Antibody replacements against a FlgD Ig-like domain-containing protein

Target sequence: MRRAALLFPLLLSGAPSHAPVQLFLPGALTATQPRVTLRVKGLETPGRSLTTGLCQVRYTVFDRQGRALIGYPNRSTLCAEVGLGMNTVRGTWGAFTLDLSPVRAAKLPAGTYLMTAHIQAQDWGNRLTLVSNTAALRVP

Starting antibody Fv, numbered sequentially along each chain: VH: QVQLVQSGAEVKKPGSSVKVSCKASGGTFSDATIHWVRQAPGQGLEWIGRILTVLDITNYNQKFKGRATITADKSTSTAYMELSSLRSEDTAVYYCAREDIFEDYGFEYWGQGTLVTVSS VL: QIQLTQSPSSLSASVGDRVTITCSASSSGNDLYWYQQKPGKAPKAWIYYTSNLQSGVPSRFSGSGSGTDYTLTISSLQPEDFATYYCQQSGPSEDTFGGGTKVEIK

All structures here, and all judgments of whether a replacement strengthens, weakens or preserves binding, are computed rather than measured.

1. Is a variant with heavy-chain F102Y and E103G predicted to bind less well than the starting sequence? Yes, far less well. In CDR-H3, F102 rests against target R58, Y59, G71 and H118, while E103 contacts target N74 and holds R75 through a salt bridge and a hydrogen bond to its backbone. The variant cannot be placed reliably on the target, so the added hydroxyl, the lost carboxylate or both could be responsible. The start remains the parent sequence, the best so far.

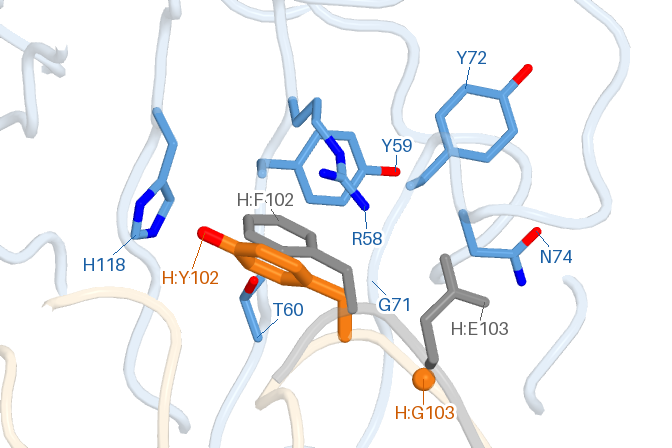
Heavy-chain F102Y and E103G, overlaid on the parent pose, with old side chains gray, new ones orange, and target residues including R58, Y59, N74 and H118 blue. Dashes in these pictures mark polar contacts in a single prediction; the discussion ignores those that don't recur across predictions.

2. Is the heavy-chain pair S30G and D31R beneficial, detrimental or neutral? Strongly detrimental, by prediction. These CDR-H1 residues only graze the target, S30 at H118, T129 and V131, and D31 at R58, H118 and Q120. No dependable structure emerges. Arginine might repel target R58, or glycine might loosen the loop, but the trial cannot separate them.

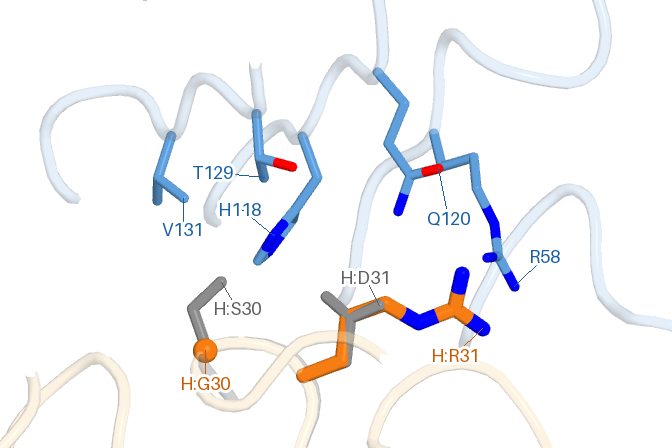
Heavy-chain S30G and D31R, overlaid on the parent pose near target R58, H118, Q120, T129 and V131.

3. Where does heavy-chain L52A with E103D land relative to the parent sequence? Far below it in predicted binding. L52, in CDR-H2, lies against target F62 and G66, and E103 pairs with target R75. Both replacements shorten a contacting side chain, though aspartate keeps the charge. With the variant's placement uncertain, neither can be singled out.

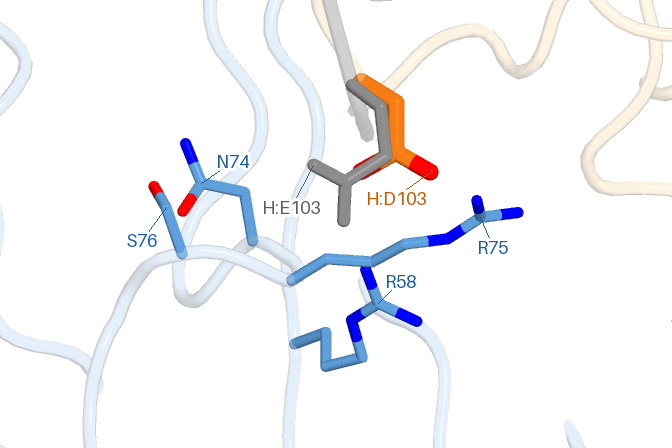
Heavy-chain E103D, overlaid on the parent pose near target R58, N74, R75 and S76.

4. Does heavy-chain Y105N undermine what the parent sequence does well? Yes, predicted binding falls sharply. This CDR-H3 tyrosine lies against target R75, and aromatic rings suit arginine's flat, charged end. Asparagine is probably too small to replace that surface, although the variant yields no trustworthy structure to check.

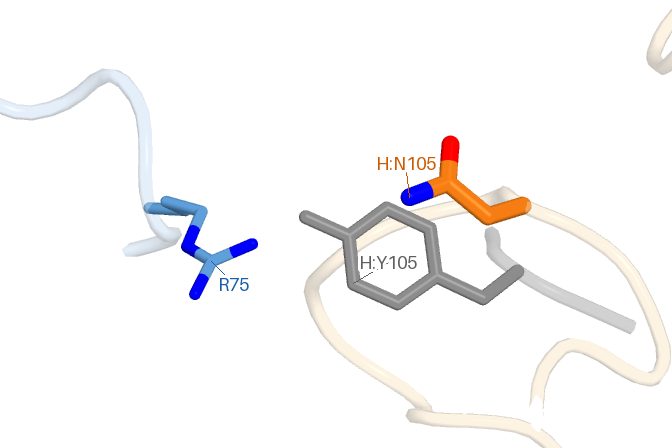
Heavy-chain Y105N beside target R75.

5. With heavy-chain Y105P, would the complex be more or less stable? Much less stable, by prediction, with no well-defined binding arrangement. Proline removes the aromatic ring that meets target R75 and also restricts the backbone, so it may distort the loop too.

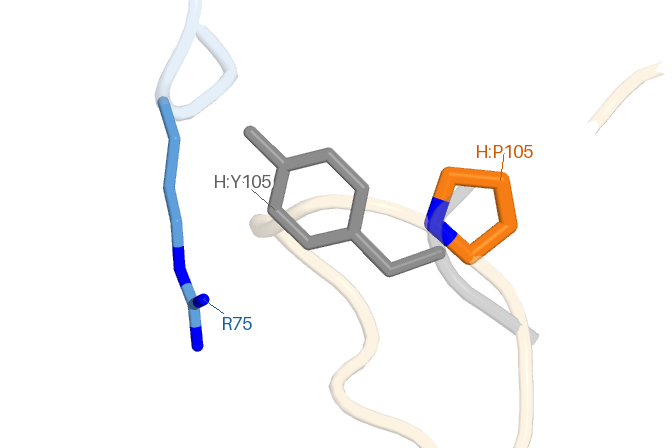
Heavy-chain Y105P, overlaid on the parent pose beside target R75.

6. Is predicted binding diminished by heavy-chain Y105Q? Yes, greatly, and the variant's position is again unresolved. Glutamine reaches farther than asparagine but still offers target R75 no aromatic face. Losing that face is the simplest explanation for all three replacements of Y105.

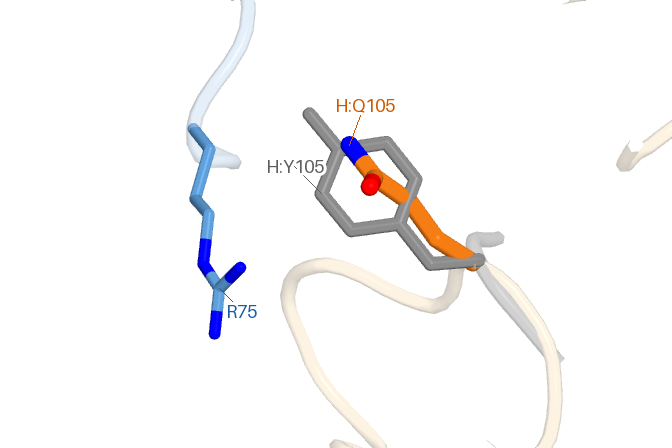
Heavy-chain Y105Q, overlaid on the parent pose beside target R75.

7. Is the heavy-chain I57T variant expected to bind less well than the parent sequence? Yes, far less well. I57, in CDR-H2, covers target G66, where the absence of a side chain leaves the backbone accessible. Smaller, more polar threonine may cover it poorly, but there is no reliable structure to confirm this.

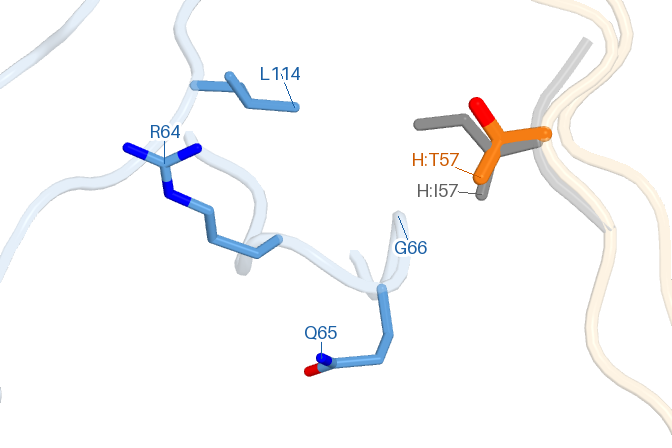
Heavy-chain I57T, overlaid on the parent pose near target R64, Q65, G66 and L114.

8. Which word fits heavy-chain D104M: beneficial, detrimental or neutral? Beneficial, by prediction. Aspartate makes no lasting target contact from this CDR-H3 position, whereas methionine settles against target A68, L69 and I70. A flexible, nonpolar side chain plausibly suits that hydrophobic stretch. Heavy-chain I101 loses contact with target A68 but gains a backbone hydrogen bond to target T60, and light-chain S90 gains one to target R67. D104M joins the parent sequence.

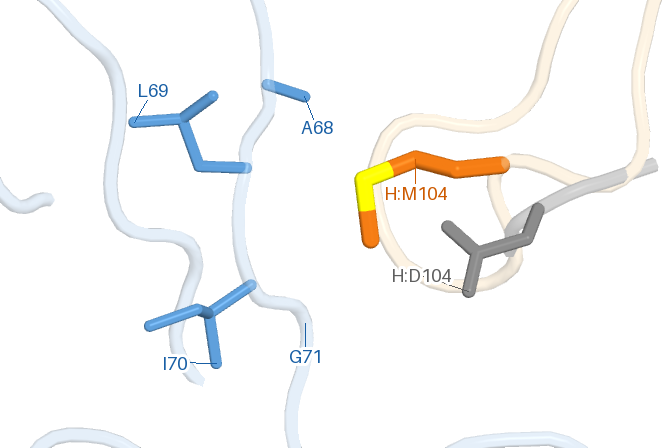
Heavy-chain D104M beside target A68, L69, I70 and G71.

9. Where does light-chain D31R land relative to the parent sequence? Far above it in predicted binding. The CDR-L1 aspartate only brushes target R67, while arginine forms a hydrogen bond to the backbone of target A68. It also brings a positive charge close to R67, so charge alone would suggest the opposite outcome. The backbone bond may outweigh that repulsion, though the contacts do not fully explain so large a gain. The replacement is carried forward.

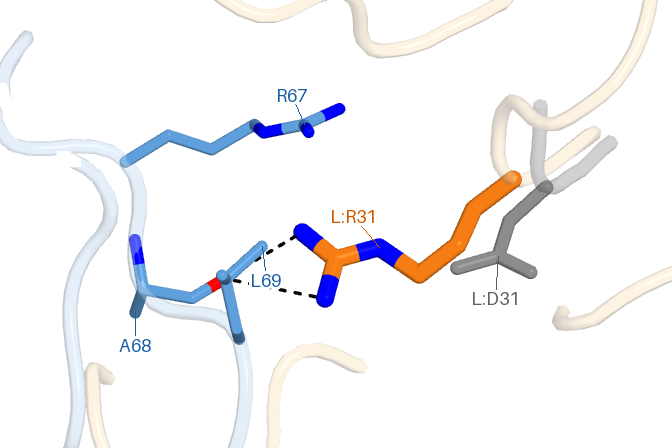
Light-chain D31R beside target R67, A68 and L69.

10. Does heavy-chain N59Q undermine the parent sequence's predicted binding? No, it keeps pace. In this parent, the CDR-H2 asparagine scarcely reaches target Q65, and the longer glutamine rests against it. The closer contact brings no evident advantage, so N59 stays.

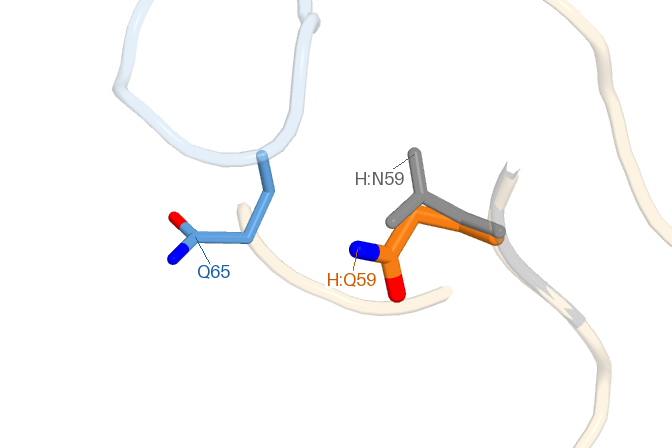
Heavy-chain N59Q beside target Q65.

11. Would heavy-chain D31S make the modelled complex more or less stable? About equally stable. Aspartate only skims target R58, H118 and Q120, and serine has no persistent contact. The negative charge therefore seems dispensable here. The parent sequence is unchanged.

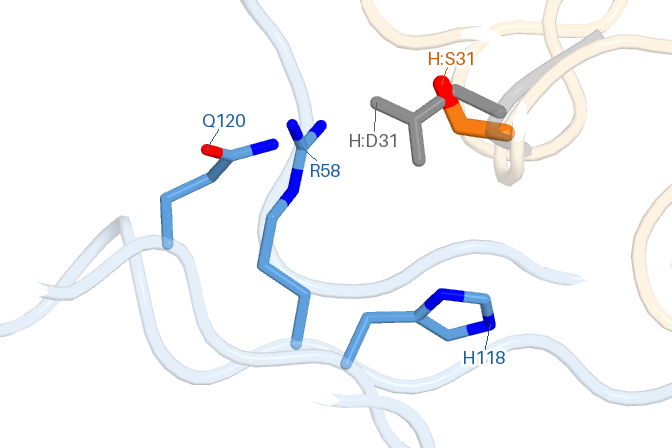
Heavy-chain D31S near target R58, H118 and Q120.

12. Is predicted binding diminished by heavy-chain F102Y alone? Yes, it is diminished. Tyrosine keeps the contacts with target R58, Y59 and H118 and adds a hydrogen bond to H118, but loses target G71. Accommodating the hydroxyl may cost more than its bond returns. This could have contributed in trial 1, although the parent differed. F102 stays.

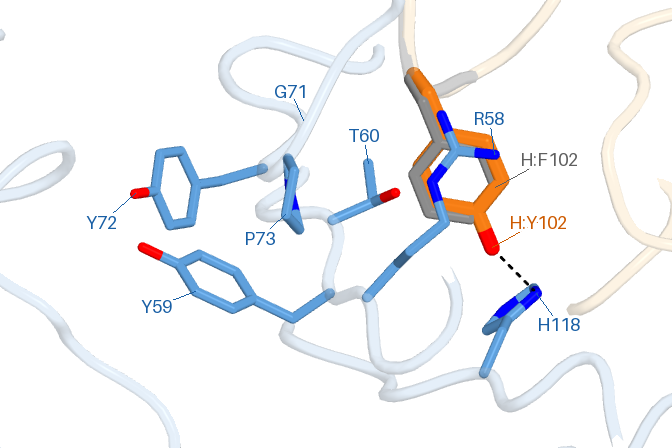
Heavy-chain F102Y among target residues including R58, Y59, G71 and H118.

13. Is a variant with heavy-chain D31L and E108W predicted to bind less well than the parent sequence? Yes, far less well. Leucine replaces aspartate's glancing contacts with packing against target H118 and T129, and heavy-chain T28 gains a hydrogen bond to T129. In CDR-H3, however, tryptophan gives up E108's salt bridge to target R75 and finds no stable partner. Heavy-chain I101 also loses its backbone bond to target T60, and heavy-chain F102 its contact with target Y59. The missing salt bridge is a plausible cause, but neither replacement is tested alone. Neither is kept.

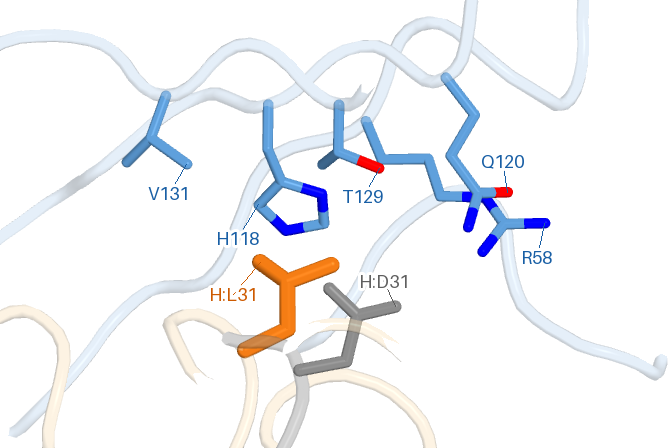
Heavy-chain D31L near target R58, H118, Q120, T129 and V131.

14. Is heavy-chain L52A with E103T beneficial, detrimental or neutral? Beneficial, by prediction. Alanine retains little of leucine's contact with target F62 and G66. Threonine still lies against target N74 and R75, without glutamate's salt bridge or hydrogen bond. Meanwhile, heavy-chain V54 gains target F62 and T116, and heavy-chain I101 regains target A68, suggesting that smaller side chains let their neighbours settle closer. Trial 3 also included L52A, but with a different partner and parent, so the credit belongs to the pair. Both are kept.

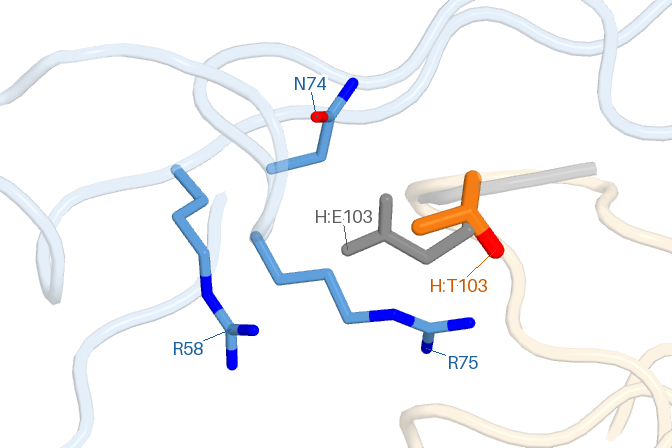
Heavy-chain E103T beside target R58, N74 and R75.

The best design overall carries heavy-chain L52A, E103T and D104M with light-chain D31R. Its interface is modelled with confidence, and its predicted binding is far better than the start's.

Final sequence: VH: QVQLVQSGAEVKKPGSSVKVSCKASGGTFSDATIHWVRQAPGQGLEWIGRIATVLDITNYNQKFKGRATITADKSTSTAYMELSSLRSEDTAVYYCAREDIFTMYGFEYWGQGTLVTVSS VL: QIQLTQSPSSLSASVGDRVTITCSASSSGNRLYWYQQKPGKAPKAWIYYTSNLQSGVPSRFSGSGSGTDYTLTISSLQPEDFATYYCQQSGPSEDTFGGGTKVEIK

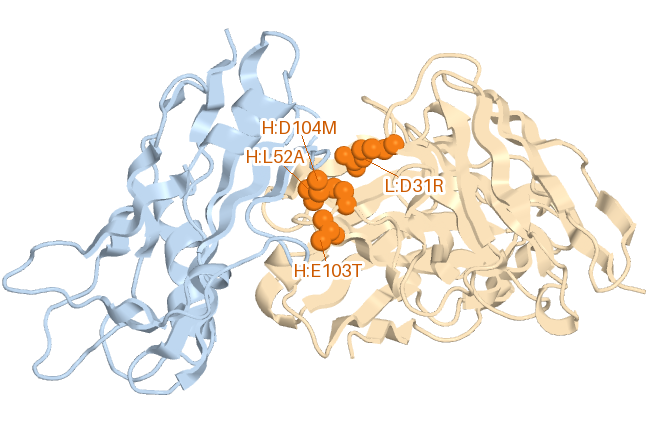
The final complex, with the target pale blue, the binder pale orange and side chains that differ from the start as orange spheres.

The predictions favor an interface centred on heavy-chain CDR-H3: isoleucine at 101 against target T60, F62 and A68, phenylalanine at 102, and a nonpolar side chain such as methionine at 104 against target A68 to I70. Target R75 appears well served by an aromatic ring at heavy-chain 105 and a carboxylate at 108. Hydrophobic heavy-chain V54, L55 and I57 cover the region around target F62 and G66, while light-chain R31 reaches the backbone of target A68.

Heavy-chain alanine at 52 and threonine at 103 are favored together, and heavy-chain 31 and 59 tolerate serine and glutamine respectively. The predictions argue against removing the aromatic ring at heavy-chain 105, adding a hydroxyl at 102, or placing threonine at 57, and against the heavy-chain pairs S30G with D31R and D31L with E108W.